The target is the response regulatory domain of KdpE, the KDP operon transcriptional regulatory protein of Escherichia coli.

Target sequence: NVLIVEDEQAIRRFLRTALEGDGMRVFEAETLQRGLLEAATRKPDLIILDLGLPDGDGIEFIRDLRQWSAVPVIVLSARSEESDKIAALDAGADDYLSKPFGIGELQARLRVAL

Starting binder: PSEERKREVMEEANLTEEEFDEIFSLLEAFVAGDDSAVQPIMDFMDRKIGFAVPEYFWEYLANQ

All structures here are computed rather than measured, and each effect on binding reflects a model's judgment of the predicted interface.

## Step 1: L61I

With L61I, the design ranks about level with the start. In binder helix 4, Leu61 lies against target Ile11, whereas isoleucine meets target Ala10 instead. Trading one small hydrophobic contact for another appears to gain nothing, and leucine stays.

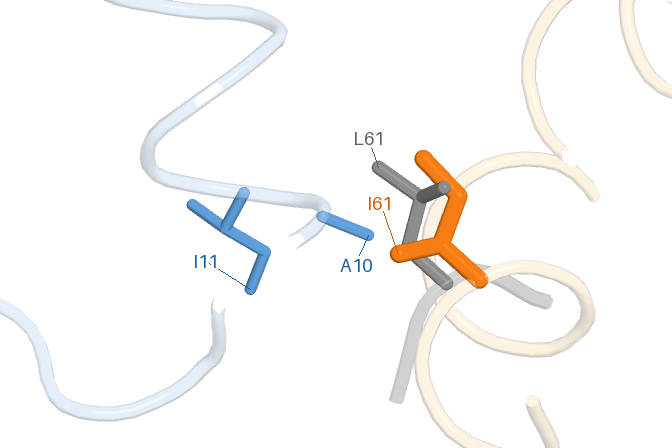
L61I beside target Ala10 and Ile11, with the old side chain gray, the new one orange and target residues blue. Each close-up shows one of several predicted models, with close polar atoms joined by dashes; a bond that most other predictions lack is treated as absent in the text.

## Step 2: F57W

F57W is expected to hurt binding. Binder Phe57, in helix 4, rests against target Phe14, but the tryptophan cannot be placed reliably. The larger ring may not fit, though there are no dependable contacts to confirm this. Phenylalanine stays.

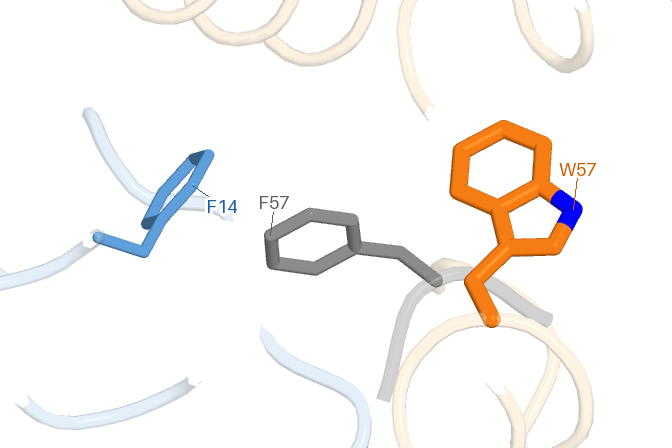
F57W beside target Phe14.

## Step 3: A52K and P54Y

Together, A52K and P54Y rank higher and give the best design so far. Both sit in binder helix 4, where position 52 has no stable target contact before or after. Tyrosine covers the same target loop as proline did: Pro100, Phe101 and Gly102. Binder Leu61 also gains target Phe14. A broader side chain and the removal of a helical proline could both help, but neither substitution is tested alone.

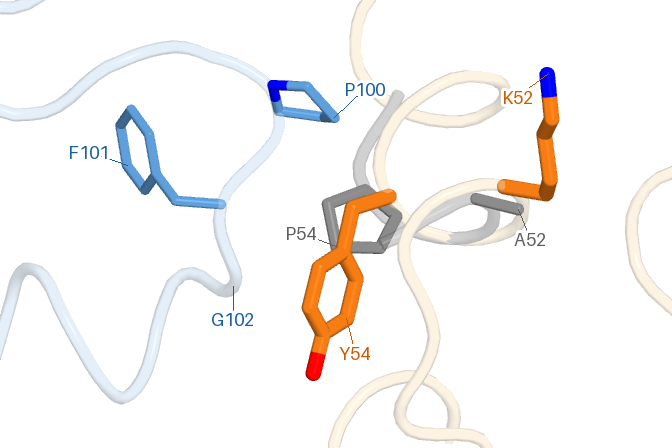
P54Y and A52K with target Pro100, Phe101 and Gly102.

## Step 4: Y54F

Y54F ranks lower, so tyrosine stays. Without its hydroxyl, the ring keeps target Pro100 and Phe101 but trades Gly102 for Lys99. Binder Glu55 and Trp58 lose target Pro100, and binder Phe57 loses target Ile103, although hydrogen bonds appear elsewhere. The hydroxyl may help seat helix 4 against the target loop.

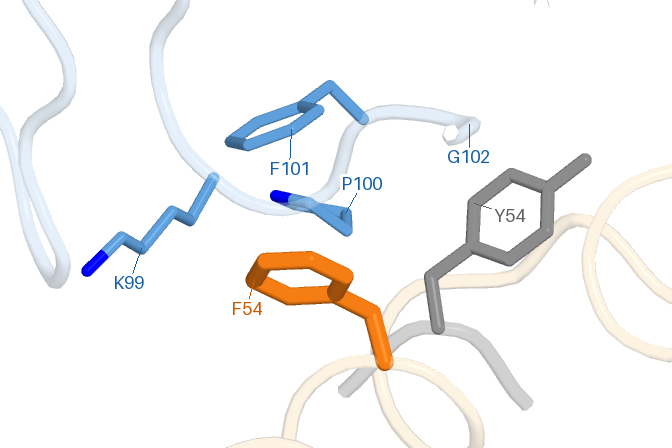
Y54F with target Lys99, Pro100, Phe101 and Gly102.

## Step 5: I49G, F51E, Y60F and A62E

The combination of I49G, F51E, Y60F and A62E is expected to help, and all four carry forward. In helix 4, binder Ala62 only grazes target Glu8 and Ile11, while glutamate lies against Ile11 and forms a salt bridge with target Lys99. Binder position 51 mostly withdraws from target Pro100, and positions 49 and 60 make no lasting contact. The new charge pair is a plausible cause, though it is not isolated.

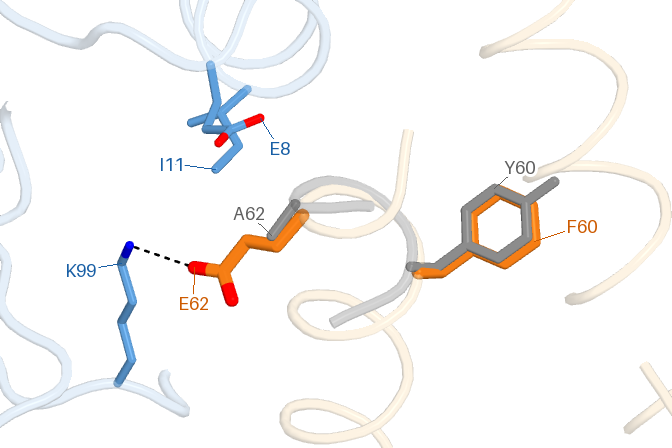
A62E and Y60F with target Glu8, Ile11 and Lys99.

## Step 6: F30E and V38F

Pairing F30E with V38F ranks far lower, and both are dropped. In helix 2, binder Phe30 lies across target Ala10, Arg13 and Phe14. Glutamate keeps the backbone hydrogen bond to Arg13 and adds a salt bridge, but retains packing only with Phe14. In helix 3, binder Phe38 meets the same target residues as valine, while binder Met42 loses target Ala18. Lost aromatic surface, crowding or both could be responsible.

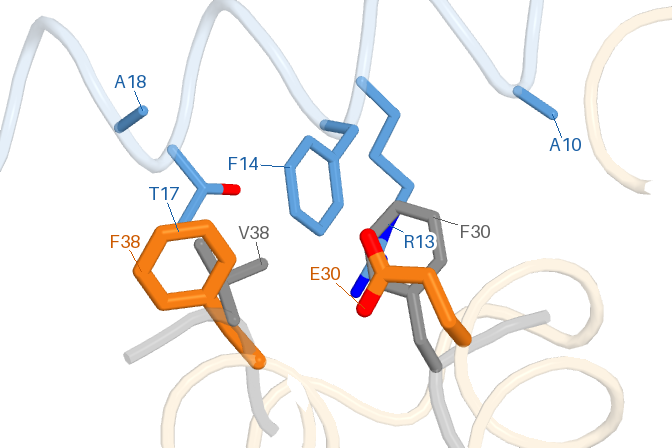
V38F and F30E with target Ala10, Arg13, Phe14, Thr17 and Ala18.

## Step 7: A32N

A32N leaves the ranking essentially unchanged and is not kept. Neither side chain at this helix 2 position steadily touches the target. Binder Leu61 loses target Ala10 and Ile11, apparently at little cost.

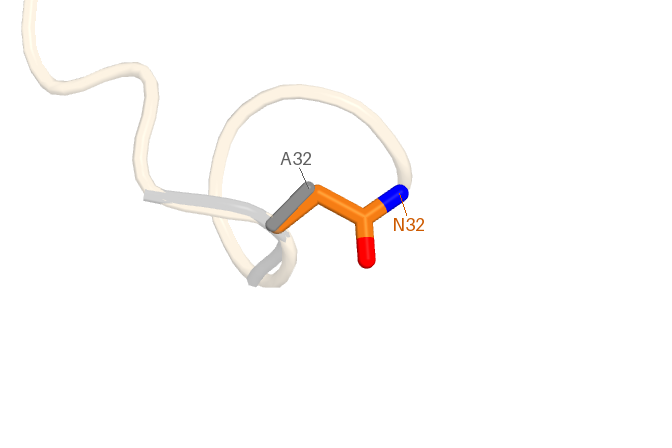
A32N, with no target residue close enough to draw.

## Step 8: V38F, M42I, Y54L and W58F

V38F, M42I, Y54L and W58F are together expected to hurt greatly, and none is kept. Binder Trp58, in helix 4, donates a hydrogen bond to the backbone of target Phe101. Phenylalanine lacks that donor and also loses target Ile11. Binder Ile42 misses target Ala18, which methionine reaches, while positions 38 and 54 keep their partners. The blame cannot be assigned to one substitution.

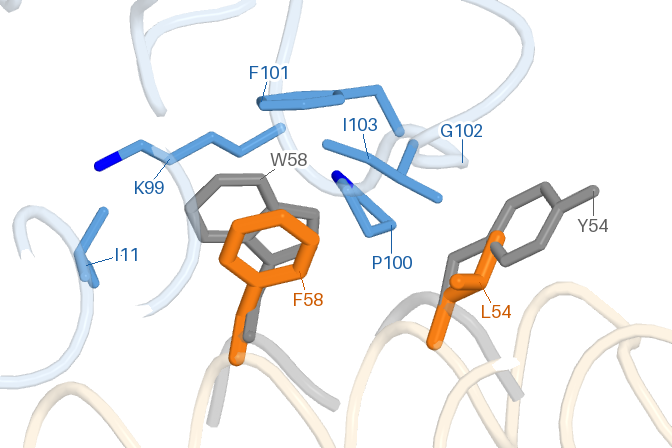
W58F and Y54L with target Ile11 and Lys99 through Ile103.

## Step 9: V31L and V38F

With V31L and V38F, the design ranks far lower, so both valines stay. Binder Val31 only brushes target Arg13, whereas leucine reaches target Ala10. Binder Phe38 still contacts target Phe14, Thr17 and Ala18. As in step 6, however, binder Met42 loses target Ala18 and binder Tyr54 loses target Pro100. The repeated pattern suggests that bulk at position 38 shifts how the binder sits.

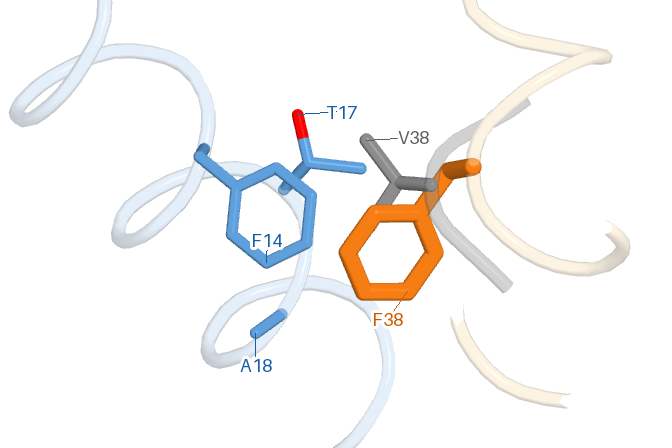
V38F with target Phe14, Thr17 and Ala18.

## Step 10: F30Y, G33E, V38N and E55I

The set F30Y, G33E, V38N and E55I ranks far lower and is discarded. Beforehand, binder Phe30 and Val38 both cover target Phe14, binder Gly33 skims target Arg13, and binder Glu55 meets target Pro100. The variant has no trustworthy bound arrangement, so contacts cannot explain the result. Polar asparagine on a hydrophobic patch is one possible problem.

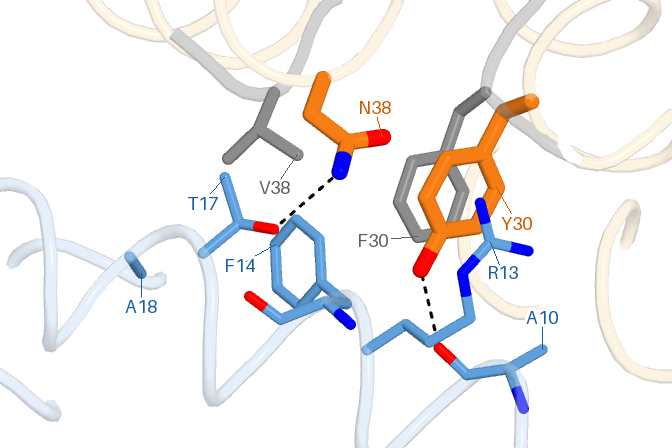
F30Y and V38N with target Ala10, Arg13, Phe14, Thr17 and Ala18.

## Step 11: I41F, M42Y, Y54N and E55I

Combining I41F, M42Y, Y54N and E55I is expected to hurt severely, and none carries forward. Binder Ile41 and Met42, in helix 3, both touch target Phe14, while binder Tyr54 and Glu55 meet target Pro100. Where their replacements sit is uncertain. Two added rings might crowd one patch while asparagine leaves the other uncovered, but this is conjecture.

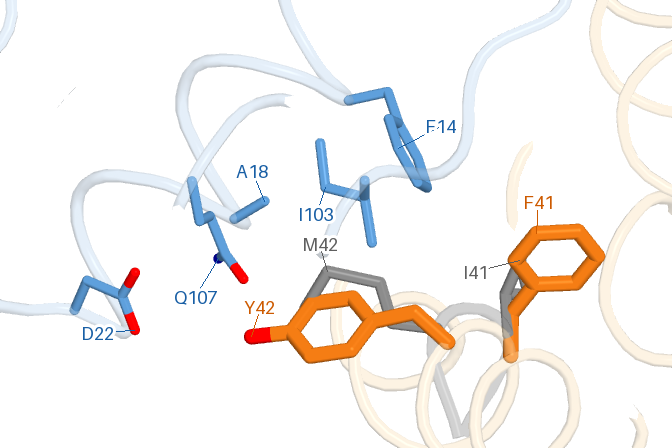
M42Y and I41F with target Phe14, Ala18, Asp22, Ile103 and Gln107.

## Step 12: I23F

I23F ranks slightly higher and joins the best design so far. Neither residue at this helix 2 position has a stable target contact, so the contacts do not explain the small gain. It may come from packing within the binder.

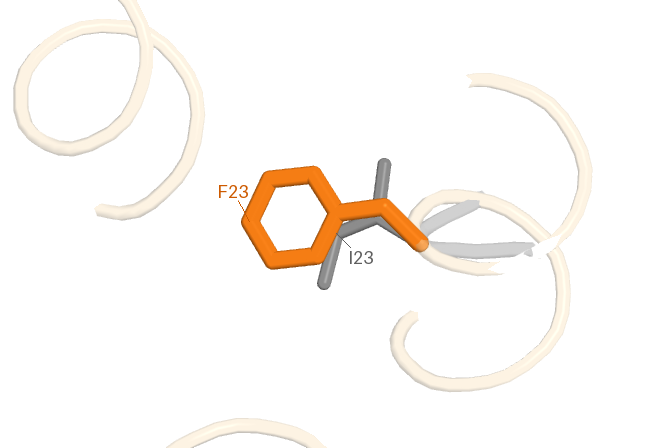
I23F, with no target residue near enough to show.

## Step 13: R7E, V38F, M42I and W58F

The variant carrying R7E, V38F, M42I and W58F ranks far lower and is set aside. Binder position 7, in helix 1, makes no lasting contact, and position 38 keeps its partners. Binder Phe58 loses the hydrogen bond to target Phe101, along with packing against target Ile11 and Lys99. Binder Ile42 misses target Ala18, and binder Ile41 leaves target Phe14. Unlike step 8, this variant retains binder Tyr54, which does not rescue it.

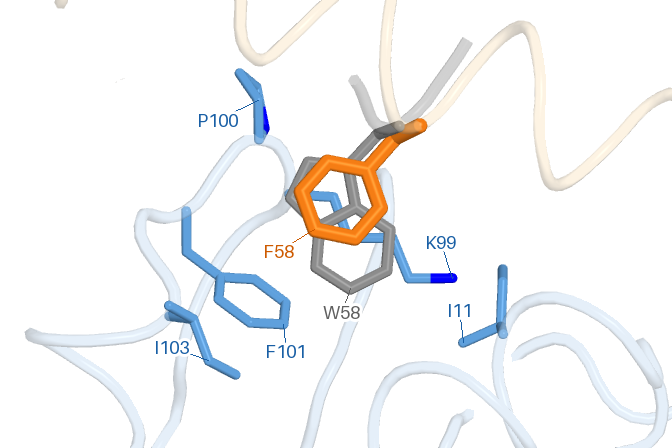
W58F with target Ile11, Lys99, Pro100, Phe101 and Ile103.

## Step 14: D35Q

D35Q is expected to hurt slightly, so aspartate stays. In helix 3, binder Asp35 forms a salt bridge with target Arg13. Neutral glutamine instead makes hydrogen bonds to target Arg13 and Thr17, which seem to replace most of the charge pair's value.

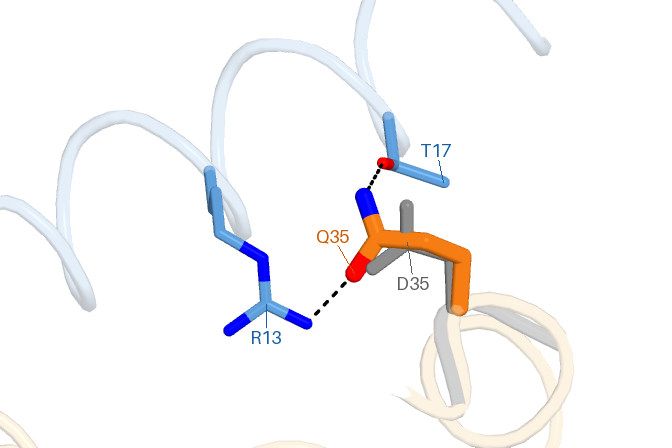
D35Q with target Arg13 and Thr17.

## Step 15: F57L

On its own, F57L ranks far lower and is dropped. Binder Phe57 spans target Phe14 and Ile103, whereas leucine reaches only Phe14. Since tryptophan also ranks lower in step 2, the site appears to suit phenylalanine's particular size and shape.

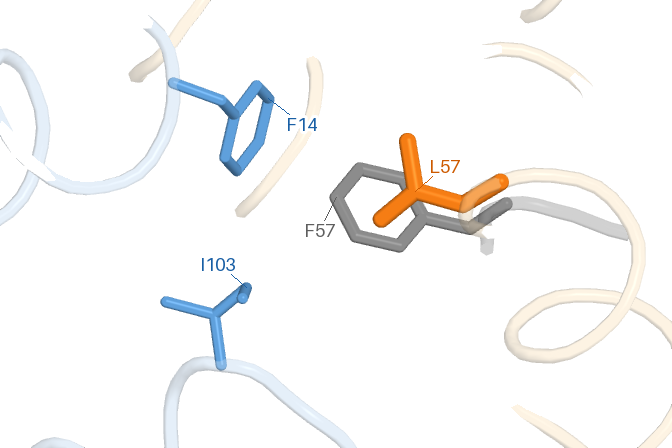
F57L with target Phe14 and Ile103.

## Step 16: Y54S

Y54S is expected to hurt and is not kept. Serine holds on to target Pro100 and Phe101 but loses Gly102, as phenylalanine does in step 4. Neither a small hydroxyl-bearing side chain nor a bare ring matches tyrosine, suggesting that its reach and polar tip work together.

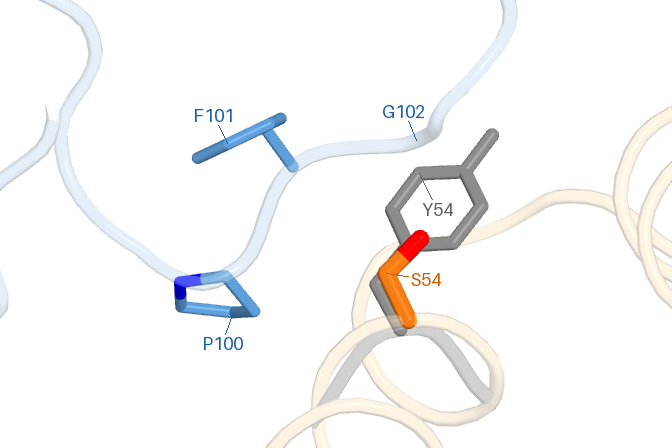
Y54S with target Pro100, Phe101 and Gly102.

## Step 17: V31L and W58F

V31L plus W58F ranks lower, and neither is retained. Binder position 31 stays at the fringe of the interface. Binder Phe58 keeps tryptophan's packing partners, target Ile11, Lys99, Pro100 and Phe101, but loses the hydrogen bond to the Phe101 backbone. That loss is a likely cause, although V31L may contribute.

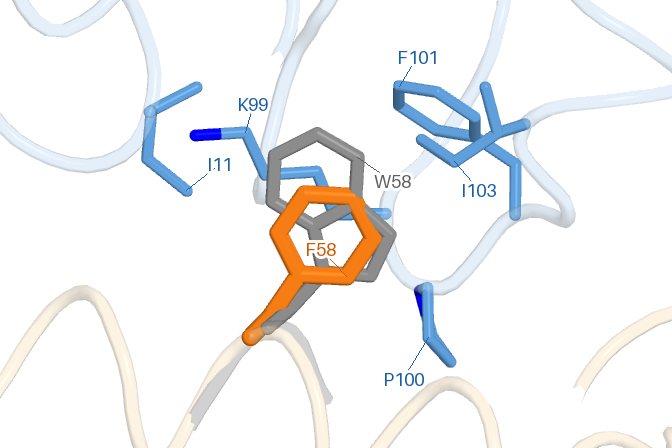
W58F beside target Ile11, Lys99, Pro100, Phe101 and Ile103.

## Step 18: R5E, E8A, F24D and D46K

R5E, E8A, F24D and D46K together make little difference to the ranking and are not adopted. Binder positions 5 and 8 in helix 1, and 24 in helix 2, have no stable target contact in either form. In helix 3, lysine gives up only the glancing contact between binder Asp46 and target Gly104.

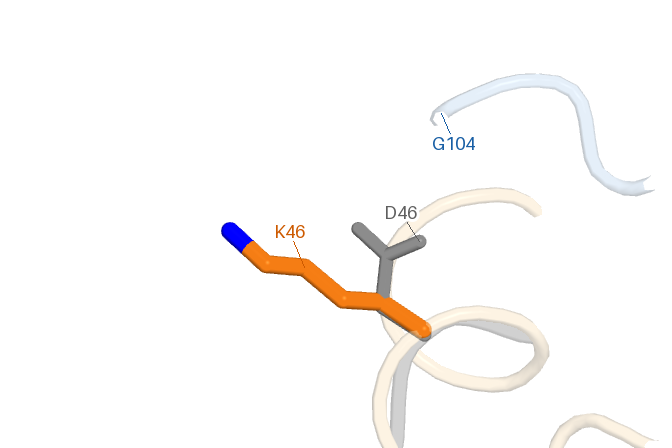
D46K beside target Gly104.

## The resulting design

The best design overall comes from step 12 and carries I23F, I49G, F51E, A52K, P54Y, Y60F and A62E. It ranks far higher than the start, and its interface is predicted with moderate confidence.

Final binder: PSEERKREVMEEANLTEEEFDEFFSLLEAFVAGDDSAVQPIMDFMDRKGGEKVYEYFWEFLENQ

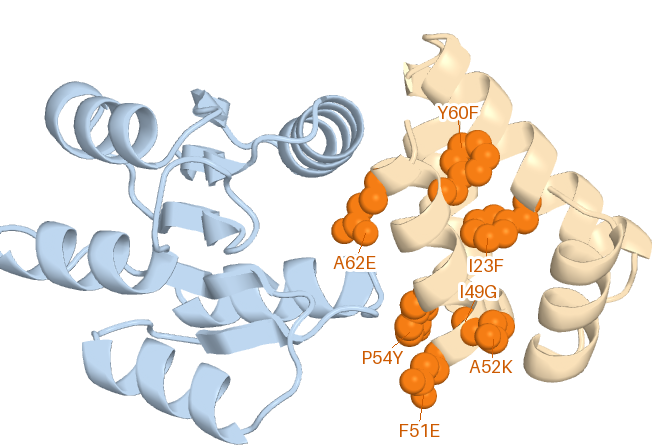
The whole final complex, with the target pale blue, the binder pale orange and side chains that differ from the start as orange spheres.

## What this target wants

The predictions favor close hydrophobic packing around target Phe14, supplied by binder Phe30, Val38, Ile41, Met42, Phe57 and Leu61. Position 57 does best as phenylalanine, which also reaches target Ile103, while position 61 tolerates isoleucine. Position 38 seems to need a small hydrophobic residue: every variant with V38F ranks far lower, although that substitution is never tested alone.

Along the target loop from Lys99 to Gly102, the predictions favor binder Tyr54 and Trp58, the latter combining broad packing with a hydrogen bond to the target backbone. Binder Glu55 adds contact with target Pro100. Acidic side chains appear to suit the nearby positive charges, with binder Asp35 pairing with target Arg13 and binder Glu62 with target Lys99.

Single substitutions argue against leucine or tryptophan at binder position 57, phenylalanine or serine at 54 and, mildly, glutamine at 35. Combined substitutions argue, less directly, against enlarging binder Val38 or replacing binder Phe30, Met42 or Trp58.